# A helical minibinder on the surface of a Micrococcaceae Lsr2 family protein

The binder covered a surface where the target's strands lay beside a helical stretch, presenting aromatic and aliphatic side chains bordered by acidic loops and lysines. The target was an Lsr2 family protein from Micrococcaceae.

Target sequence: MAQKVKIILVDDLDEGVADETVRFALDGVSYEMDLSSGNAAKLRSALEPFIAKARKTSSGRPARGRGATARNQDSAKIRQWAREHGYTVNSRGRIQAEIQEAYQKANA

Starting binder: MSDEEMVRMIAARNMRALDRMSDETIDDAKREAAAAASSGGSGEEAEEMVRRTTKTVNAAREILYEFIYVAARKVVERRRRRRNQ

Co-folded model of the target and the binder:
């Protein structure tokens, strides 16, 4: 019998109700936090000075899954390889770093 | 290593990365201000721009330290719960 799991998101900063999951990365280490809309806005506002700098150094492509989108054709190959080797992958979006590393090692 | 030591180590590493990004952002502002002053802009206005940017970046950095610390605690807590299963 199928089971539905309800995930109650708790704000990681103040333990209130979280409205969204926000991901950010510092120097190659990724973090994921559950935040209320207010705290997510606080995080995004704090990141704004750094985002402005990043836009000046990049080609200005849209930020949606941009690492995966920039290598979209390679991403399709990596997803197919991962499925063949028993990994669970999304059909769209960013490929997990763990899978990317395994692909590189297998195809080096 | 205690859980608290692990939290401090993870947070410190990420705070150092944030410090590097902050320094780069401030340095970019200094370069922009110098270019504006050289193009006929006021040196005083250029210095004020750098002060405002530095203040904004430092305020943002203090806020981000809080998020970094909480995220580090979450990583350590998840590792502890996994060990206890």
């Amino acid at each position: 019998m199928a089971q539905k799991v309800k995930i109650i998101l708790v704000d990681d900063l103040d333990e209130g109700v979280a409205d969204e999951t926000v991901r950010f990365a510092l120097d190659g280490v990724s973090y994921e936090m559950d935040l209320s809309s207010g705290n997510a806005a606080k995080l995004r506002s704090a990141l704004e000075p750094f985002i402005a700098k990043a836009r000046k150094t990049s080609s200005g492509r849209p930020a949606r899954g941009r690492g995966a989108t920039a290598r979209n054709q390679d991403s399709a190959k990596i997803r197919q390889w991962a499925r063949e080797h028993g990994y669970t992958v999304n059909s769209r979006g960013r490929i997990q770093a763990e899978i990317q590393e395994a692909y590189q090692k297998a195809n080096a | 290593m205690s859980d608290e030591e692990m939290v401090r180590m993870i947070a410190a590493r990420n705070m150092r990365a944030l410090d590097r990004m902050s320094d780069e952002t401030i340095d970019d502002a200094k370069r922009e201000a110098a270019a504006a002053a050289s193009s006929g802009g006021s040196g005083e206005e250029a210095e004020e721009m750098v002060r405002r940017t530095t203040k904004t970046v430092n305020a943002a950095r203090e806020i981000l330290y809080e998020f970094i610390y909480v995220a580090a605690r979450k990583v350590v807590e998840r590792r502890r719960r996994r060990r206890n299963q």

The binder's first helix ran from target Y31, L26 and D27 toward F50 and K53, and its second returned across target A46, L43, M33 and L13. All structures and outcomes described here were computed predictions, untested by experiment. Each candidate was built on, and compared with, the best design so far, called the reference.

## The target's helical face

The first candidate was S22M+T25W+E66V+R78Y. Binder S22, T25 and E66 had rested on target F50, K53 and L13, respectively, while R78 grazed target E32. Once these substitutions were made, the predicted interaction was undermined. No reliable bound structure emerged, so the loss could not be traced to any one change.

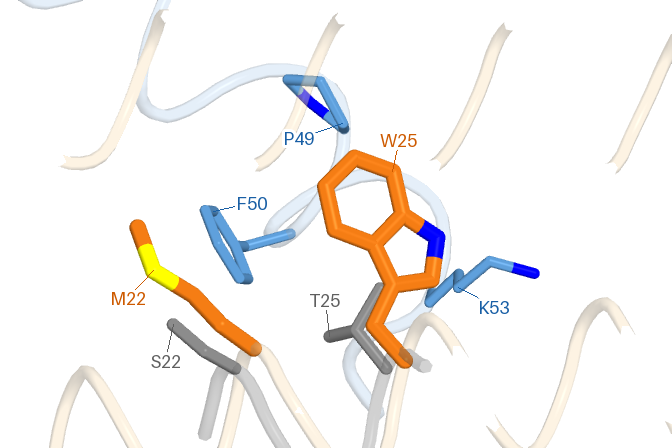
T25W and S22M near target P49, F50 and K53, with old side chains in gray, new ones in orange and target residues in blue. Only one of the repeated predictions is pictured each time, with dashes for its possible hydrogen bonds; the text goes by what most predictions agree on, which may be fewer bonds.

I63Y replaced an isoleucine lying against target K42 and A46. Introduced into the binder, it compromised the predicted affinity. The new contacts were uncertain, but a tyrosine ring may have been too bulky so close to the target helix.

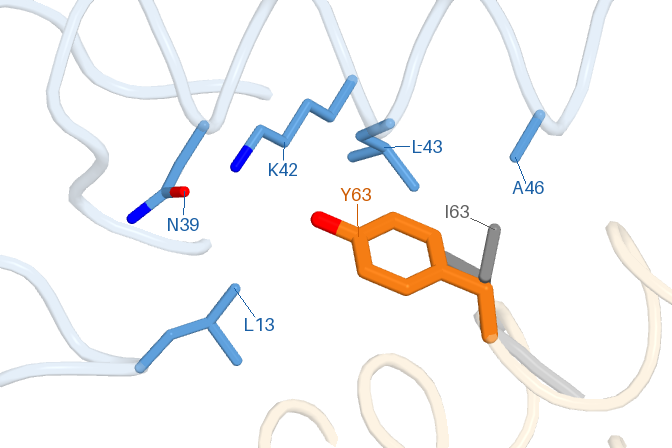
I63Y beside target K42, L43 and A46.

In I10E+L18I+V57I+F67L, binder I10 had skimmed target Y31, L18 and V57 had met target F50, and F67 had nestled among target L13, M33, L35 and L43. The computed outcome was strongly negative for binding, and the binder could not be placed reliably. Removing the aromatic ring from that hydrophobic patch was a plausible cause, though not an isolated one.

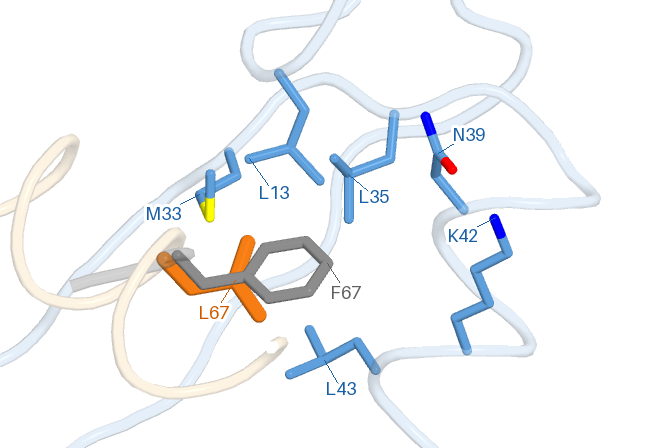
F67L among target L13, M33, L35 and L43.

R20F+T25V+E32Y+I63L altered binder R20 and E32, salt-bridged to target D27 and K56, along with T25 on target K53 and I63 on target K42 and A46. With these changes, the modelled interaction was about as strong as in the reference. V25 and L63 kept the old contacts, whereas neither new aromatic residue engaged the target steadily, suggesting that the salt bridges were dispensable.

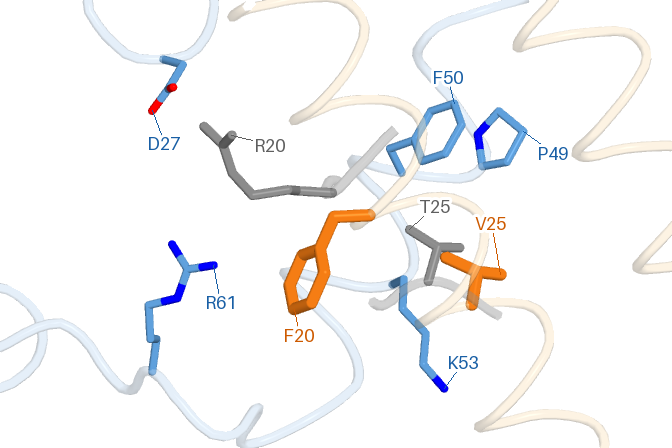
T25V and R20F with target D27, F50 and K53.

## The strands and their flanking loops

Before S22G+E32R+V57L+A71K, binder S22 and V57 had touched target F50, binder E32 had paired with target K56, and A71 had sat against target Y31 and M33. The substitutions left the predicted affinity severely compromised, with no trustworthy pose. A long, charged lysine probably fitted the alanine's hydrophobic site poorly, although the other changes may have contributed.

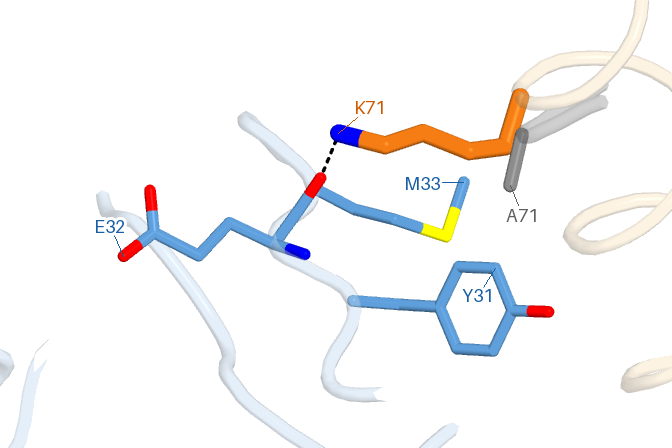
A71K against target Y31, E32 and M33.

N14F+A17F+R20M+D28K lay along the first helix. Binder N14 had contacted target L26 and hydrogen-bonded to Y31, A17 had touched target L26 and D27, R20 had paired with target D27, and D28 had brushed target K53. The computed outcome was essentially flat. F14 reached target F24, L26 and Y31, F17 met target L26, and binder E66 gained a salt bridge to target K42. These gains may have been offset by the loss of the hydrogen bond and of contacts from binder positions 20, 22, 32 and 68.

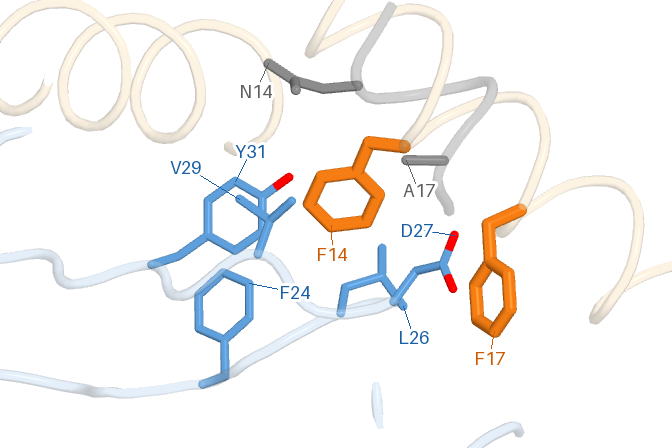
N14F and A17F near target F24, L26, D27 and Y31.

E66T shortened a side chain that had leaned on target L13. Once it was made, the predicted interaction was preserved. T66 had no lasting contact, which implied that this peripheral position contributed little.

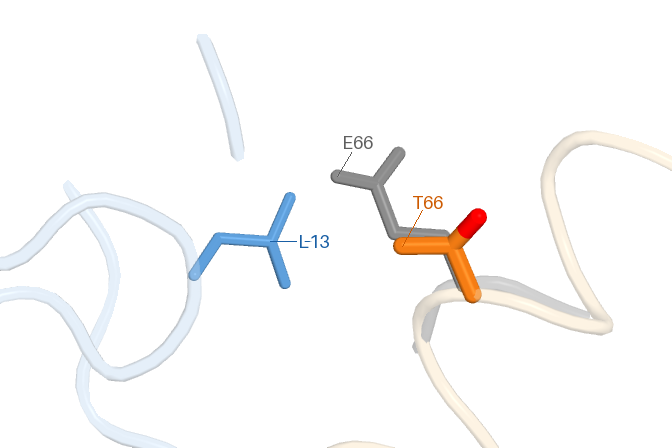
E66T beside target L13, with the old binder superimposed on the new pose.

I10L+L18Y+A60V+E66P changed binder I10, which had barely reached target Y31, and L18, A60 and E66, which had lain on target F50, A46 and L13. The expected affinity was compromised, and the complex was too uncertain to interpret. Proline may have distorted the second helix, or the larger residues at 18 and 60 may have crowded the target.

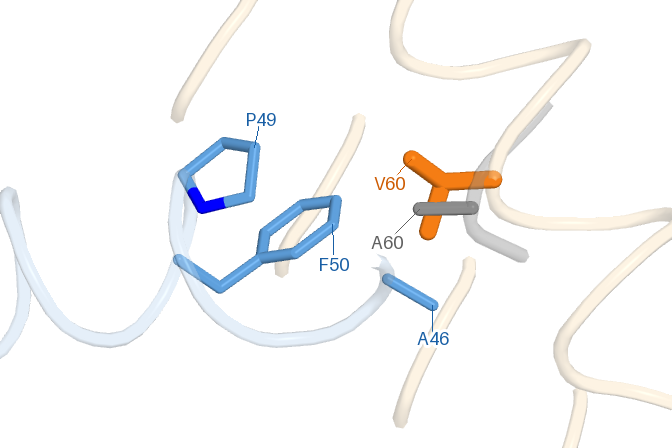
A60V facing target A46, P49 and F50.

N14S replaced the asparagine that had touched target L26 and Y31 and hydrogen-bonded to the latter. The computed outcome was strongly positive for binding, and this candidate became the reference. S14 retained those interactions, while binder R13 gained contact with target V29 and a hydrogen bond to the backbone of target D27. Binder S22 and E32 let go of target F50 and K56. The smaller side chain probably allowed the helix to settle toward the target's loop without giving up the hydrogen bond.

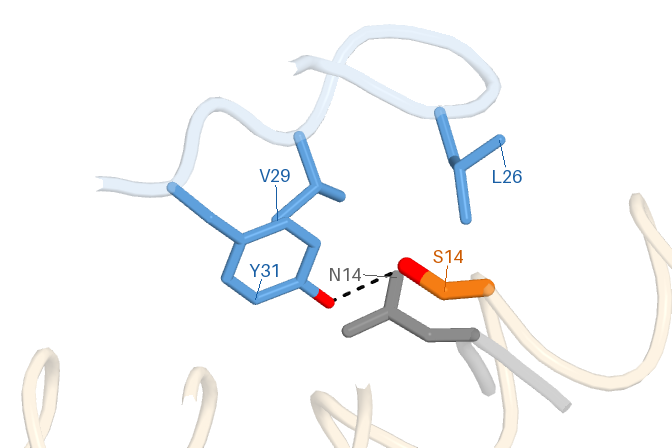
N14S beside target L26, V29 and Y31.

## The region around target Y31 and M33

V70K, made with S14 now in place, exchanged a valine that had touched target D12, L13 and M33. The modelled interaction stayed near that of the reference, and the change was not kept. K70 touched only target L13 and formed no salt bridge, suggesting a tolerant edge position.

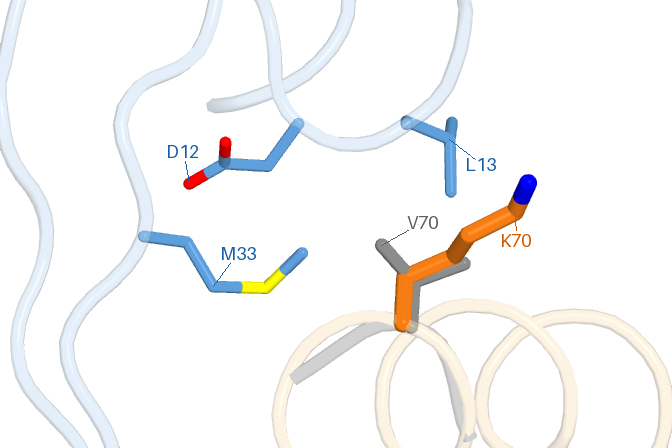
V70K near target D12, L13 and M33.

A71V enlarged the alanine facing target Y31 and M33. Introduced alone, it sharply lowered the predicted affinity. V71 kept both neighbors and binder M21 reached target L26, but binder I10 and V75 lost target Y31, and F67 lost target K42. The branched side chain apparently acted as a wedge between closely fitted surfaces.

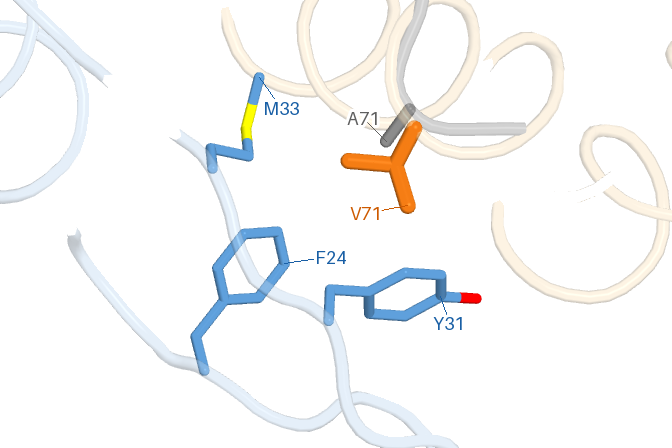
A71V with target F24, Y31 and M33, the old binder overlaid on the new pose.

In A11G+S14P+E32R+L64M, binder A11 had grazed target Y31, S14 had hydrogen-bonded to it, binder E32 had lacked a steady partner, and L64 had rested on target A46, L47 and F50. The computed effect on binding was strongly negative. P14 stayed against target L26 and Y31 without the hydrogen bond, and M64 traded target F50 for L43. Binder T56 reached target P49, but I10 and V75 left target Y31. Glycine and proline both disfavor helices and may have unsettled this segment.

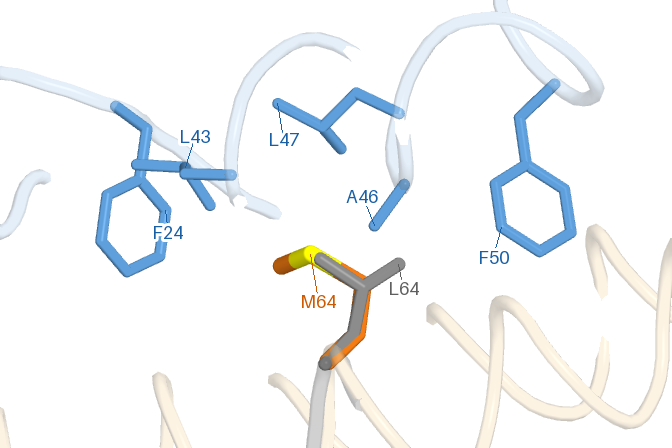
L64M among target L43, A46, L47 and F50.

## The periphery and the hydrophobic center

M49S changed a binder residue with no persistent target contact. After the substitution, the predicted interaction was much the same. S49 likewise stayed clear of the target, which probably explained the indifference.

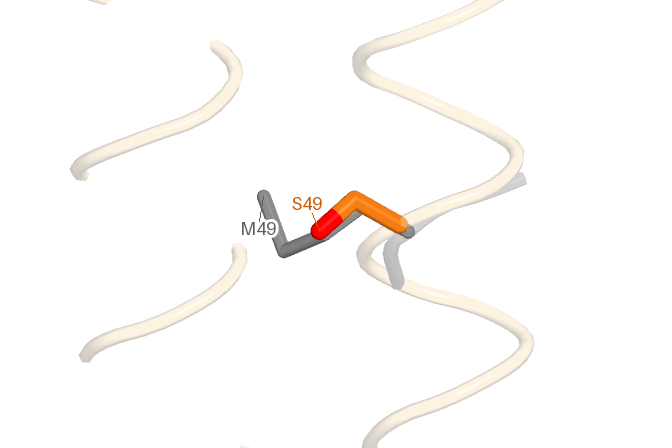
M49S, with no target residue near enough to be drawn.

M21L replaced a methionine lying on target F50. It gave a conserved predicted affinity, and the reference remained unchanged. L21 met the same ring, so either hydrophobic side chain seemed adequate.

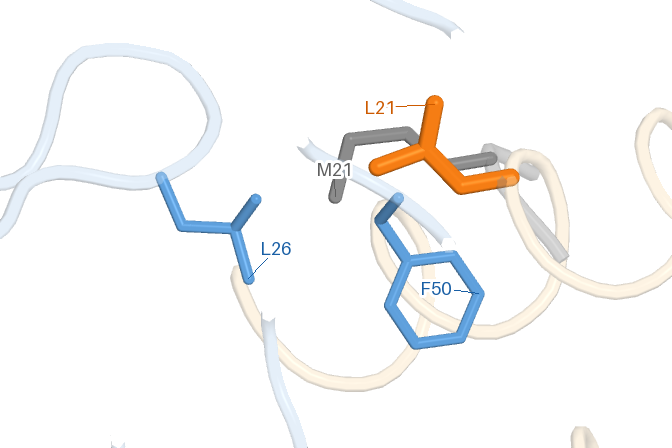
M21L near target L26 and F50.

A71I put isoleucine in place of the alanine against target Y31 and M33. Computed against the reference, the outcome was strongly negative. I71 additionally reached target F24, and binder E32 paired with target K53, but binder I10, R13 and S14 lost their packing against target Y31, V29 and L26, respectively. As with valine, extra bulk on the second helix appeared to dislodge the first.

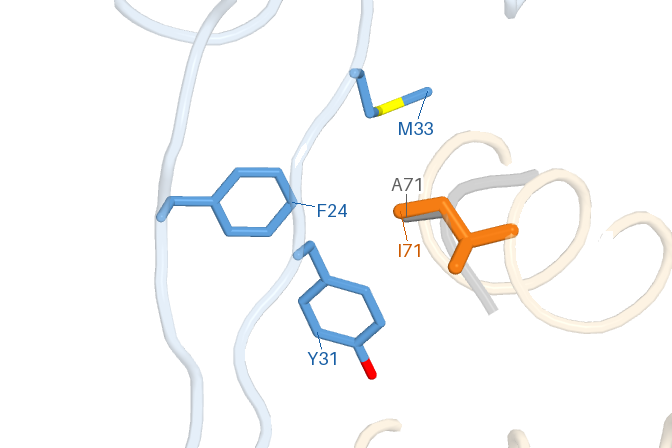
A71I against target F24, Y31 and M33.

## The aromatic patches at target Y31 and F50

S14D+M21R+E66L+A72E altered binder S14 on target L26 and Y31, M21 on target F50, E66 on target L13, and A72, which only skirted target Y31. Once these were made, the predicted interaction was greatly weakened. D14 and E72 both hydrogen-bonded to target Y31, R21 added a salt bridge to target D27, and L66 kept its neighbor. However, position 14 lost its packing, binder I10 left target Y31, and R13 released target V29 and the D27 backbone. New polar bonds may not have repaid the cost of placing charges against a hydrophobic surface.

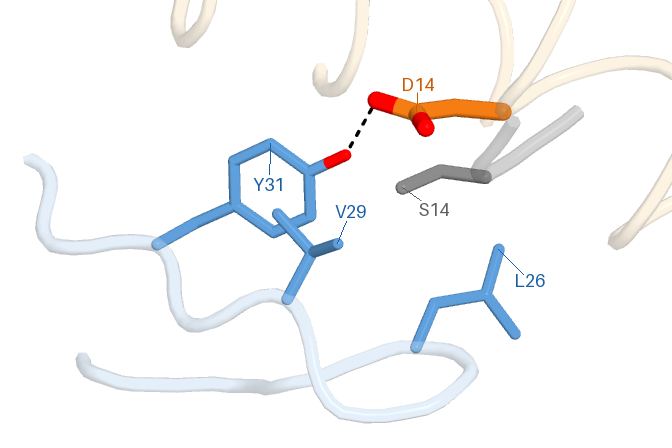
S14D beside target L26, V29 and Y31.

For L18M+V57A+A60L+A72V, binder L18 and V57 had met target F50, A60 had faced target A46, and A72 had lightly touched target Y31. The expected affinity was compromised. A57 lost target F50, and binder I10 and R13 lost contacts around target Y31, V29 and D27. Meanwhile M18 added target L26, L60 stayed on target A46, and V72 settled on target Y31. Swapping small and large residues may have tilted the binder away from the strands.

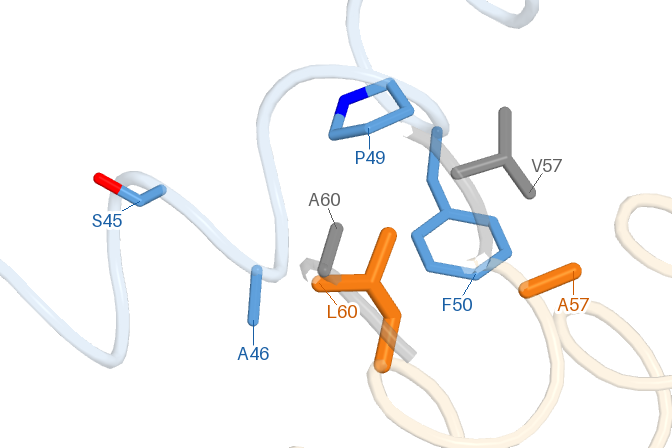
A60L and V57A facing target A46, P49 and F50.

T25I+R52M+V70K+V75K changed binder T25 on target K53, the unengaged R52, V70 on target D12, L13 and M33, and V75 on target Y31. The computed outcome was positive for binding, and the candidate became the reference. I25 touched target F50 as well as K53, and K75 kept target Y31 while hydrogen-bonding to the backbone of target S30. M52 had no stable contact and K70 only glancing ones. Since V70K alone had been neutral, I25 and K75 were the likeliest contributors, though neither was tried separately.

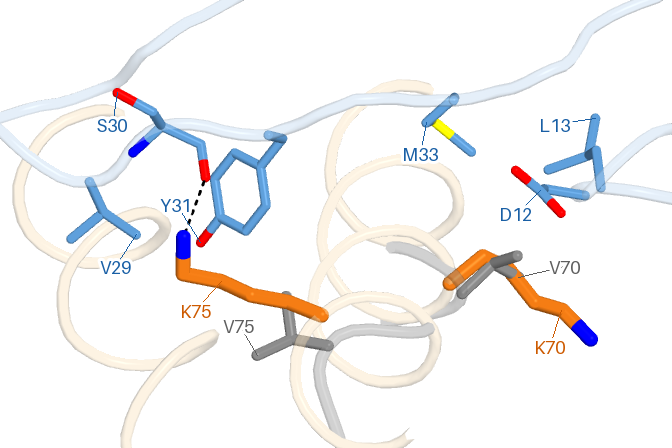
V70K and V75K near target D12, L13, S30, Y31 and M33.

## The interface as a whole

The best design carried N14S+T25I+R52M+V70K+V75K. Its interface was modelled with confidence, and its predicted binding was far better than that of the starting binder.

Final binder: MSDEEMVRMIAARSMRALDRMSDEIIDDAKREAAAAASSGGSGEEAEEMVRMTTKTVNAAREILYEFIYKAARKKVERRRRRRNQ

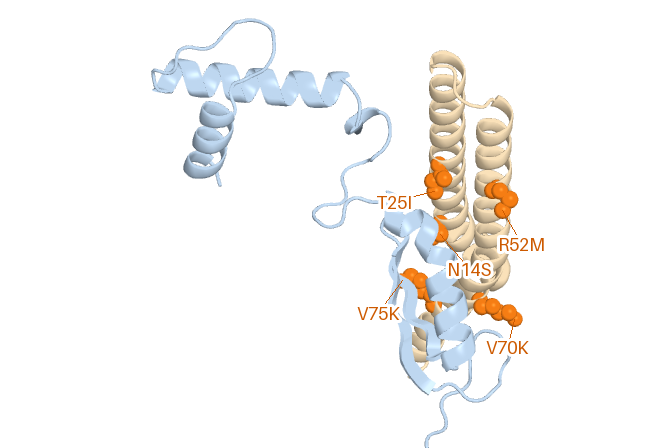
The whole final complex, with the target in pale blue, the binder in pale orange and side chains that differ from the start as orange spheres.

The predictions favored a hydrophobic center, with binder F67 among target L13, M33, L35 and L43, and binder L18, M21, I25, V57 and L64 around target F50. Support for most of these came from contacts and combined substitutions. Binder position 63 suited isoleucine or leucine, and position 21 methionine or leucine. At the rim, long basic side chains at binder 13 and 75 reached the target backbone, while K74 and R78 paired with target acids. Binder positions 66 and 70 tolerated threonine and lysine, respectively.

The clearest preferences lay beside target Y31, where the models favored a small, uncharged, hydrogen-bonding serine at binder position 14 and alanine at 71. They argued against larger residues at 71 and tyrosine at 63 and, less certainly, against prolines within the helices, new charges on the hydrophobic surface and removal of the binder's F67 ring.